# Side-chain replacements in a minibinder against a Pelagibacter glycosyl transferase

Target, a glycosyl transferase family 1 domain-containing protein from Candidatus Pelagibacter sp.: MLKALNKANHVISNSEFTKKLAMKNGLNEKKIKIIHPGCNYPIKIDNKNIDKAKDLFRNSFPKIITVARLDKRKSHQNILMTIKNLKPRFPNIKYISIGDGDEMQNLRNLKNELGLGNEVLLLNESTELLKVALLEQSDLFLMPSVIYKKSVEGFGISFIEAAAYGTGSIGGVAGGASDAIQDGVSGYLCDGGDLNSIYETIVKFYDNENYKLLGKNAFTFSKNFQWDKIVKKYIKLI

Starting minibinder, 67 residues: MSDNKIQIIPIIGVNEDTGELKVEEFNNVKSKKELKEILEKLLEAAKKSNEAIEEVKKKYNLKIPIY

Folding the sequences together gives this model.
């Protein structure tokens, strides 16, 4: 692999994290150009799905969402524990998770153990239009990923997908999320393995209506990931 | 002819399950000119719709990743 990569005139890395990993493995930095993944969103949402997403969130605040496979790297367990700890501060908090995976039964059990009722909704699936309507209706896309048995978040296109609908994000410091989240501008990076880090970062995200500015900045940032802009970068490189 | 270093631009990512480098390439592309022509078609598709993008990716077996 590495010898073949060193023979190429250019090597495209999908993130700064991947670029650093390649350099650690002996690839010449001067050959590496970063071109991020393209984003398929936003797409138009019909009024029916907007109304359904509004109904699922109701009059809640904060409105928090994750869209991801349910594996341990995504830290859904730490999210649920943090939601419980946030309830005294935010009694109308709502968290919606869309996704399925090996952790589904463990998360249902944990939800029950923590006494979390209607403030947590675990959806194993969704239509595309309802999913993006829920992204649009949310204030925060929360995915504080960790490294778990070498498993790592490579880029996290889901952060850009949420940003395309004006939703800022909190991601984990581990892995490639720093390319998809402008820390302090479109969202924050936190230690996804530390419940206090997640808690304090969510509080900061919502303090003084900061989430509105972060969401606006996220939307602006997301435009850089539209496919026409990404493909142009490939064309200029050739 | 061993034009792969000129005609193929490797795209690297991380295997999210193992944390190791992952390589994807433009398959079935034999020249820099052909790659540029395919990318121009992809650019035009990107101005139209996501469906148009997917049709071009299918036609040319492109592995431009969406993660």
């Amino acid at each position: 692999m590495l010898k073949a990569l060193n023979k190429a005139n250019h090597v495209i890395s999908n993130s700064e994290f991947t670029k650093k990993l390649a350099m650690k493995n002996g690839l010449n930095e001067k050959k590496i150009k970063i071109i991020h993944p393209g984003c398929n969103y936003p797409i138009k949402i019909d009024n029916k799905n907007i109304d359904k997403a509004k109904d699922l969130f109701r009059n809640s605040f904060p409105k928090i969402i994750t869209v991801a496979r349910l594996d341990k790297r995504k830290s859904h367990q730490n999210i649920l524990m943090t939601i419980k700890n946030l309830k005294p501060r935010f009694p109308n908090i709502k968290y919606i998770s869309i996704g399925d995976g090996d952790e589904m039964q463990n998360l249902r059990n944990l939800k029950n153990e923590l006494g979390l009722g209607n403030e947590v909704l675990l959806l194993n699936e969704s239509t595309e239009l309802l999913k993006v309507a829920l992204l649009e209706q949310s204030d925060l896309f929360l995915m504080p990923s960790v490294i778990y048995k070498k498993s790592v978040e490579g880029f996290g296109i889901s952060f850009i997908e949420a940003a395309a609908y004006g939703t800022g994000s909190i991601g984990g410091v581990a892995g490639g999320a720093s390319d998809a989240i402008q820390d302090g501008v479109s969202g924050y990076l936190c230690d996804g393995g530390d419940l206090n880090s997640i808690y304090e970062t969510i509080v900061k995200f919502y303090d003084n209506e900061n989430y509105k500015l972060l969401g606006k900045n996220a939307f602006t940032f997301s435009k850089n990931f539209q496919w026409d802009k990404i493909v142009k970068k490939y064309i200029k490189l050739i | 002819m061993s034009d792969n270093k000129i005609q193929i631009i490797p795209i690297i990512g991380v295997n999210e399950d193992t944390g190791e480098l992952k390589v994807e390439e433009f398959n079935n592309v034999k020249s820099k000119k052909e790659l540029k022509e395919i990318l121009e078609k992809l650019l035009e598709a990107a101005k139209k719709s996501n469906e148009a993008i997917e049709e071009v990716k299918k036609k040319y077996n492109l592995k431009i990743p969406i993660y």

The binder's first strand pairs with the target strand around Ile12, and the loop after it reaches target Arg73 and residues 150 to 154. The binder's helices cover the target's C-terminal region, from Trp227 to Ile238. All structures and effects on binding here are computed estimates, and none has been measured.

Each mutant is built on and compared with the working design, the best-ranked sequence up to that point.

## Pro10Tyr

Predicted affinity rises sharply with Pro10Tyr. In the binder's first strand, proline touches target Leu5 and Ala8 and makes a backbone hydrogen bond with target Ile12. Tyrosine keeps these, reaches target Ala4 and adds a backbone bond with target His10. Binder Ile8 also gains backbone bonding to target Asn9.

Proline has no backbone NH to donate, so replacing it probably lets the strand pairing extend, while the ring covers more of the neighbouring target helix. This mutant becomes the working design.

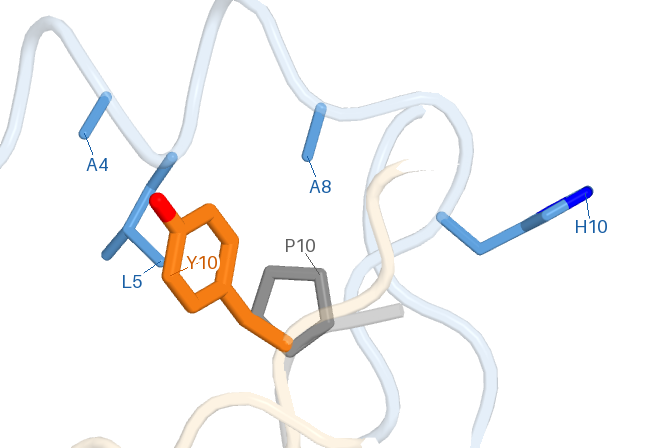
Pro10Tyr beside target Ala4, Leu5, Ala8 and His10, with the old side chain gray, the new one orange and target residues blue. Throughout, dashed lines are the polar contacts of just the one model drawn; only those that persist from model to model count as bonds in the text.

## Val14Ala and Ile53Leu

Together, Val14Ala and Ile53Leu leave the ranking about where it was. Valine in the first strand touches target Phe17, Leu21, Val152 and Gly154, whereas alanine reaches only Phe17. In the second helix, leucine meets target Trp227 as isoleucine does. The lost contacts appear dispensable in this combination, but neither replacement is kept.

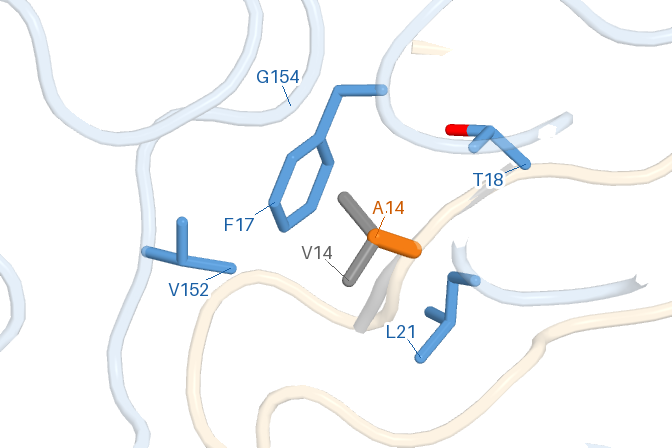
Val14Ala with target Phe17, Thr18, Leu21, Val152 and Gly154.

## Ile12Asn and Glu16Trp

Combining Ile12Asn with Glu16Trp is expected to reduce affinity greatly. Binder Ile12 lies against target Val11, Ser13 and Thr18, with backbone bonds to target Ile12 and Asn14; asparagine only grazes Asn14. Glu16 forms a salt bridge with target Arg73 and hydrogen bonds with Ser151, Val152 and Gly154. Tryptophan gives these up to lie against target Phe17, Leu21, Ile147 and Lys150.

The binder shifts on the target. Either the polar group in a packed strand position or the loss of the acidic anchor could be responsible.

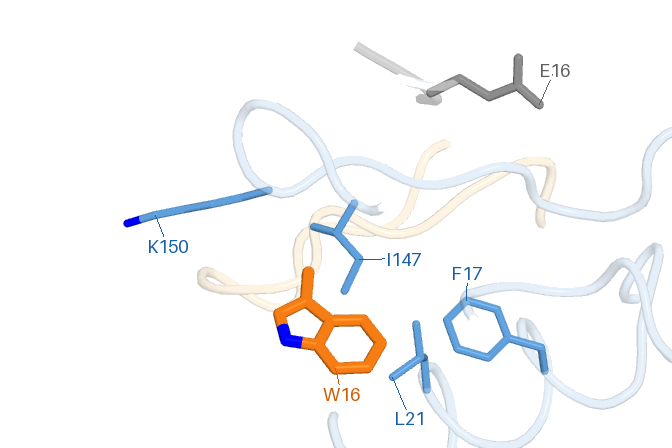
Glu16Trp with target Phe17, Leu21, Ile147 and Lys150, the old binder laid onto the new pose.

## Asp17Glu and Ile53Val

The mutant carrying Asp17Glu and Ile53Val ranks level with the working design. Aspartate in the binder loop only brushes the target, while the longer glutamate forms salt bridges with target Arg69 and Arg73. Valine preserves the contact with target Trp227. The new charge pairs bring no evident gain, perhaps because water competes for them, and the working design stays.

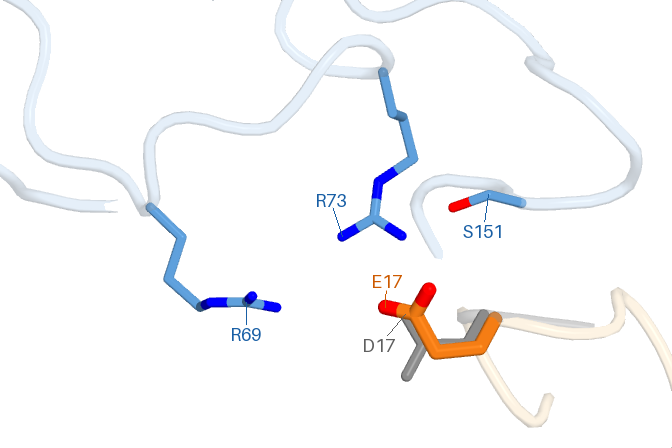
Asp17Glu with target Arg69, Arg73 and Ser151.

## Tyr10Phe and Ala46Lys

Predicted affinity falls with Tyr10Phe and Ala46Lys. Phenylalanine reproduces the tyrosine's contacts and backbone bonds. Lysine, in the first helix, stays against target Trp227 and Asp228 and adds a hydrogen bond to target Asn40, but binder Asn50 loses its hold on that residue. Displacement by the long lysine is plausible, although a role for the missing tyrosine hydroxyl cannot be excluded.

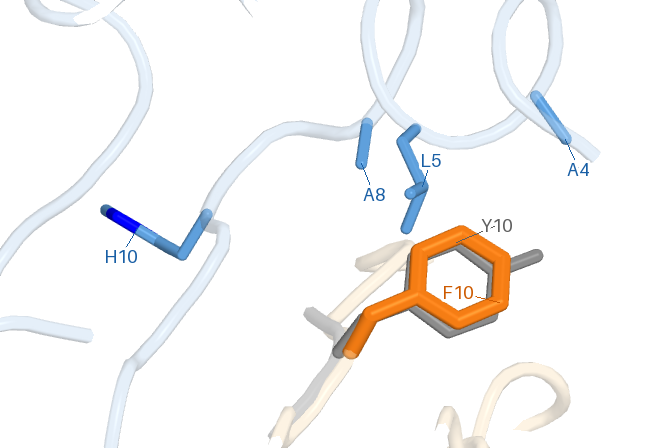
Tyr10Phe with target Ala4, Leu5, Ala8 and His10.

## Ile8Leu and Glu20Asp

Ile8Leu with Glu20Asp makes no appreciable difference to the ranking and is not retained. Leucine keeps the contact with target Ala8 and the backbone bonds to target Asn9 and His10. Either acid at binder position 20 merely skims target Leu21.

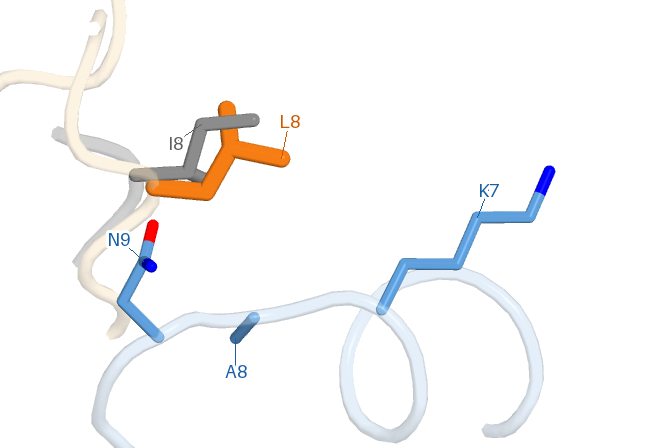
Ile8Leu with target Lys7, Ala8 and Asn9.

## Ile64Phe

Ile64Phe is expected to leave affinity essentially unchanged. Both side chains extend from the binder's C-terminal loop to target Trp227 and Tyr234. The aromatic ring fits but finds no new partner, so the working design keeps isoleucine.

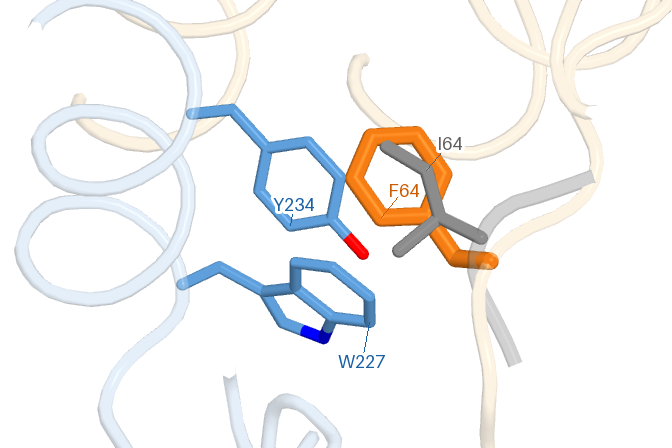
Ile64Phe with target Trp227 and Tyr234.

## Leu39Tyr

The Leu39Tyr mutant ranks worse. Leucine in the first helix rests against target Tyr234 and Ile235, and tyrosine additionally reaches Ile238. Elsewhere contacts are reshuffled, with binder Ile9, Val14 and Val23 each losing one. The bulkier ring may disturb how the helix and strands sit together on the target.

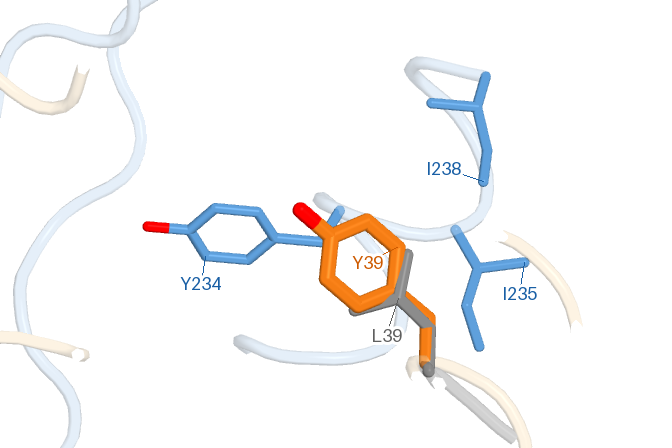
Leu39Tyr with target Tyr234, Ile235 and Ile238.

## Ile12Ala and Ile53Val

Ile12Ala paired with Ile53Val is expected to reduce affinity. Alanine retains the strand's backbone bonds but loses the side-chain contacts with target Val11, Ser13 and Thr18. Valine still touches target Trp227 and was tolerated alongside Asp17Glu, making position 12 the likelier cause. Strand pairing here seems to need a substantial hydrophobic side chain as well.

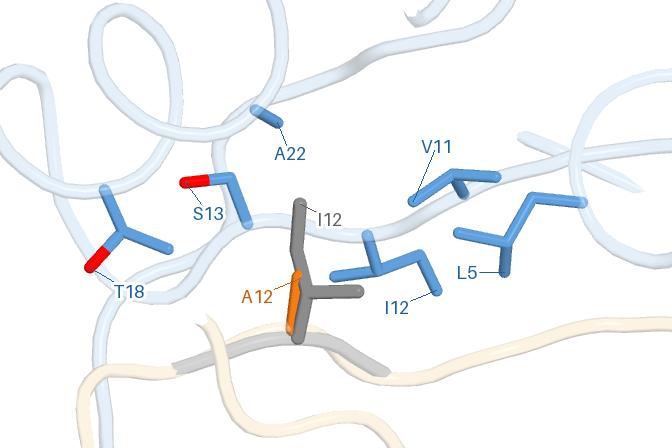
Ile12Ala with target Leu5, Val11, Ile12, Ser13, Thr18 and Ala22.

## Asn50Ser

With Asn50Ser, predicted affinity falls. Asparagine in the binder's second helix hydrogen-bonds to the backbone of target Asn40. Serine still touches that residue but makes no such bond, probably because it is too short.

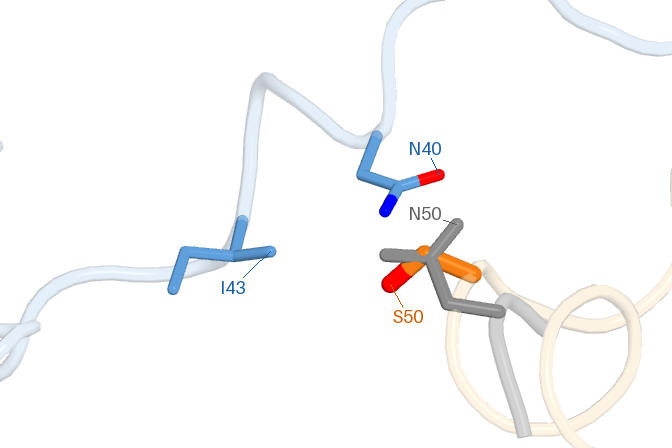
Asn50Ser with target Asn40 and Ile43.

## Leu39Ile and Lys57Pro

The combination of Leu39Ile and Lys57Pro ranks far worse. Isoleucine loses leucine's contacts with target Tyr234 and Ile235, and proline loses lysine's faint contact with target Trp227. The binder shifts, and its Leu43 leaves target Lys232 and Ile235. Proline may disrupt the second helix, and a β-branched residue may fit the first poorly; the effects cannot be separated.

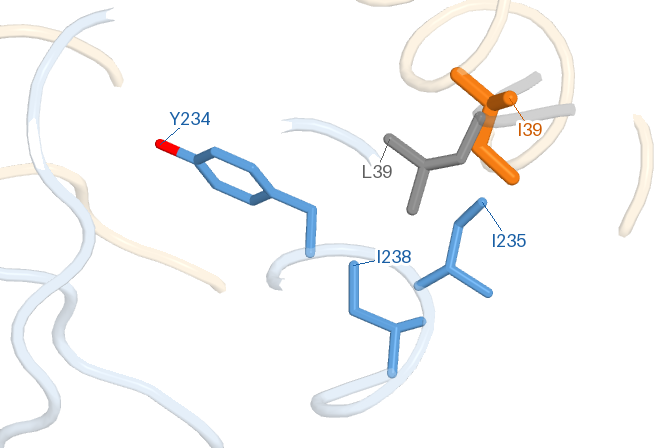
Leu39Ile with target Tyr234, Ile235 and Ile238.

## Val29Asp and Ile64Phe

Val29Asp together with Ile64Phe is expected to enhance affinity, and this mutant becomes the working design. Neither valine nor aspartate at loop position 29 makes lasting contact with the target, and Phe64 keeps isoleucine's partners, target Trp227 and Tyr234. Elsewhere, binder Gln7 meets target Asn9, binder Ile9 meets target Ile238, and binder Tyr67 bonds to the backbone of target Gly38.

Ile64Phe alone was neutral, which points to Asp29 or to the combination. Aspartate may suit an exposed loop better, but direct contacts do not explain the gain.

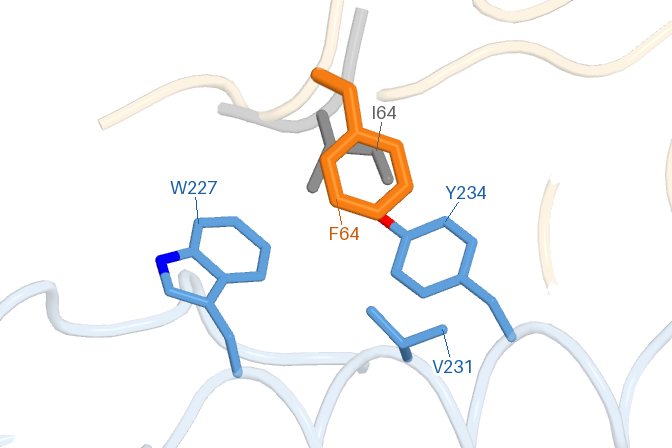
Ile64Phe with target Trp227, Val231 and Tyr234.

## Phe26Leu and Lys32Val

Phe26Leu and Lys32Val jointly lower predicted affinity. In the second strand, leucine still touches target Tyr234, though without an aromatic face. In the first helix, valine loses the contact that the long lysine makes with target Ile238. Either change could thin the cover over this hydrophobic surface.

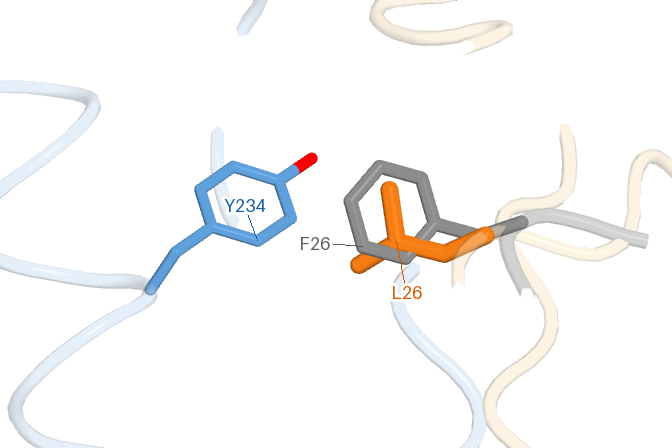
Phe26Leu with target Tyr234.

## Ile8Lys

The ranking holds steady with Ile8Lys, which is not adopted. Like isoleucine, lysine touches target Ala8 and bonds through its backbone to target Asn9 and His10. Given the similar result with leucine, this position seems to work mainly through its main chain.

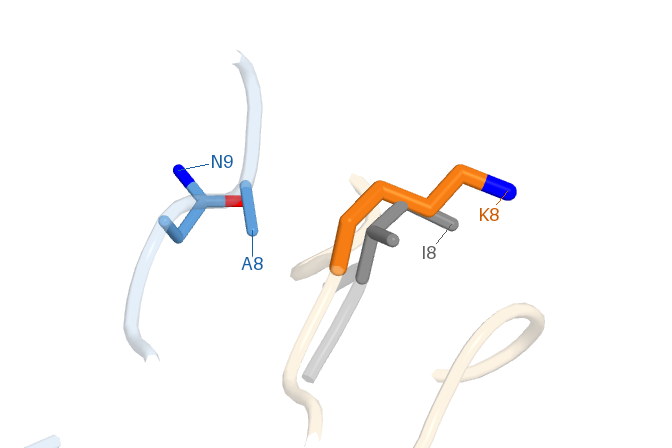
Ile8Lys with target Ala8 and Asn9.

## Asp17Glu and Tyr67Asn

Asp17Glu with Tyr67Asn has little effect on predicted affinity, and the working design stands. Asp17 now pairs with target Arg69; glutamate pairs with Arg73 instead but comes close to the like charge of target Asp71. The binder's terminal tyrosine touches target Pro37 and Ile157 and bonds to Gly38, whereas asparagine bonds to target Asn14. Both exchanges may be roughly even trades.

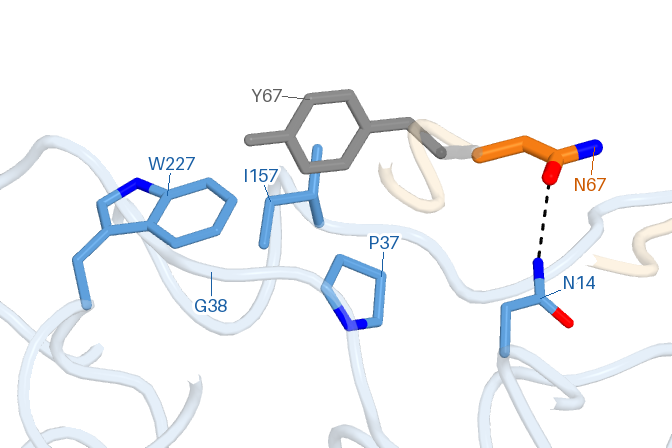
Tyr67Asn with target Asn14, Pro37, Gly38, Ile157 and Trp227.

## Ile8Lys and Ile66Asp

The Ile8Lys and Ile66Asp mutant ranks about the same and is set aside. Lysine again preserves the strand pairing. Aspartate loses the backbone bond from Ile66 to target Asn14, and binder Pro65 leaves target Pro37, suggesting that these tail contacts contribute little.

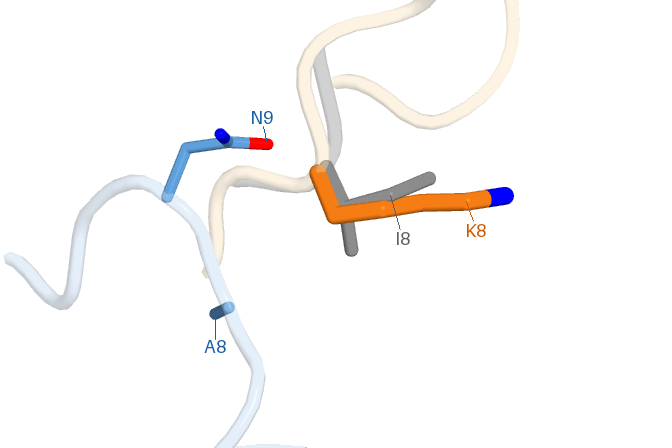
Ile8Lys with target Ala8 and Asn9.

## Leu43Phe and Asn50Asp

Leu43Phe plus Asn50Asp is expected to reduce affinity. Phenylalanine keeps leucine's contacts with target Asp228 and Lys232 but loses Ile235. Aspartate, whose charged side chain cannot donate a hydrogen bond, loses the link to the backbone of target Asn40. That echoes Asn50Ser, though the phenylalanine may also contribute.

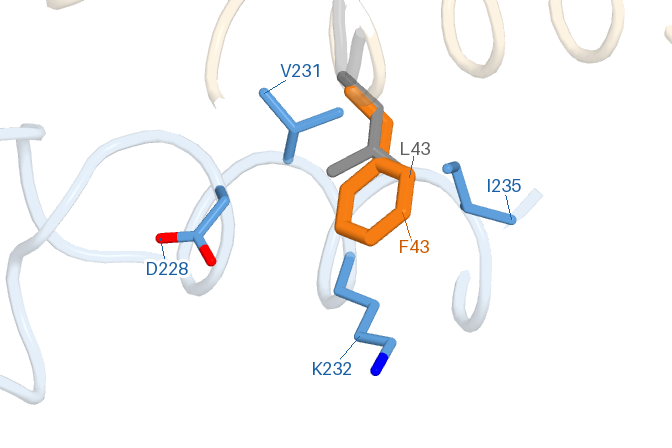
Leu43Phe with target Asp228, Val231, Lys232 and Ile235.

## Tyr67Asn

On its own, Tyr67Asn leaves predicted affinity much the same and is not kept. The tyrosine's contacts with target Pro37, Gly38 and Ile157 give way to a backbone bond with target Gly156. The binder's terminus appears able to settle in several comparable ways.

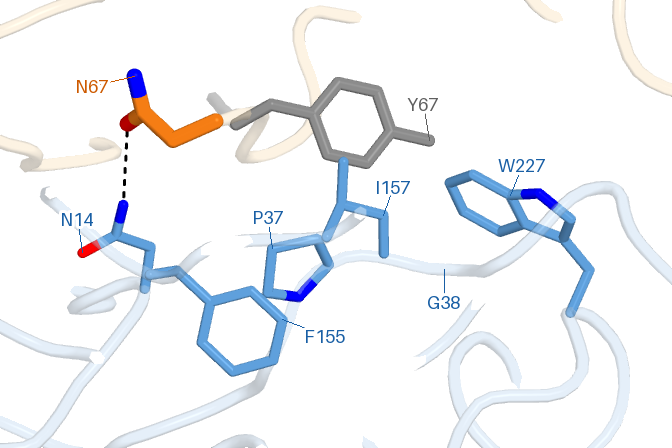
Tyr67Asn with target Asn14, Pro37, Gly38, Phe155, Ile157 and Trp227.

## The resulting design

The best design overall carries Pro10Tyr, Val29Asp and Ile64Phe. It ranks far better than the start, and its interface is predicted with confidence.

Final sequence: MSDNKIQIIYIIGVNEDTGELKVEEFNNDKSKKELKEILEKLLEAAKKSNEAIEEVKKKYNLKFPIY

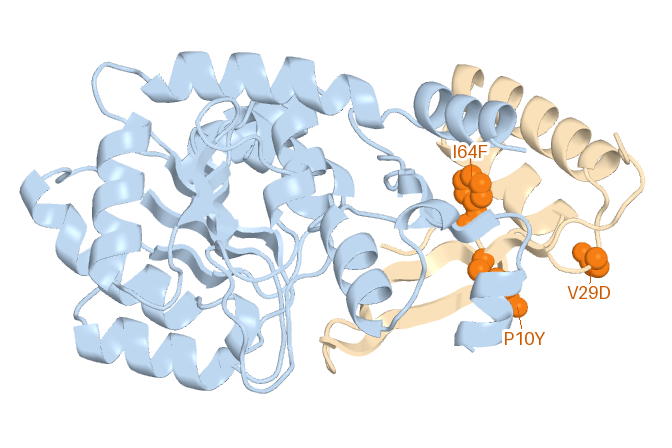
The whole final complex, with the target pale blue, the binder pale orange and side chains that differ from the start as orange spheres.

## What this target wants from a binder

The predictions favor a binder strand paired with the target from Asn9 to Asn14. Binder position 10 does best with a free backbone NH and a ring, as in tyrosine, against target Ala4, Leu5 and Ala8. Position 12 appears to need a hydrophobic side chain like isoleucine. Glu16 is worth keeping for its link to target Arg73, although it was never replaced alone.

On the helical side, the predictions favor leucine at binder position 39 against target Tyr234 and Ile235, and asparagine at 50 for the backbone of target Asn40. Evidence from paired replacements also supports keeping Phe26, Lys32, Leu43 and Ala46, and including Asp29 with Phe64. Binder positions 8, 14, 17, 20, 53, 66 and 67 tolerate the substitutions tried, at least in some combinations.

The changes to avoid are proline in the pairing strand and probably in the second helix, a small or polar residue at 12, extra bulk at 39, and anything that breaks the hydrogen bond from Asn50.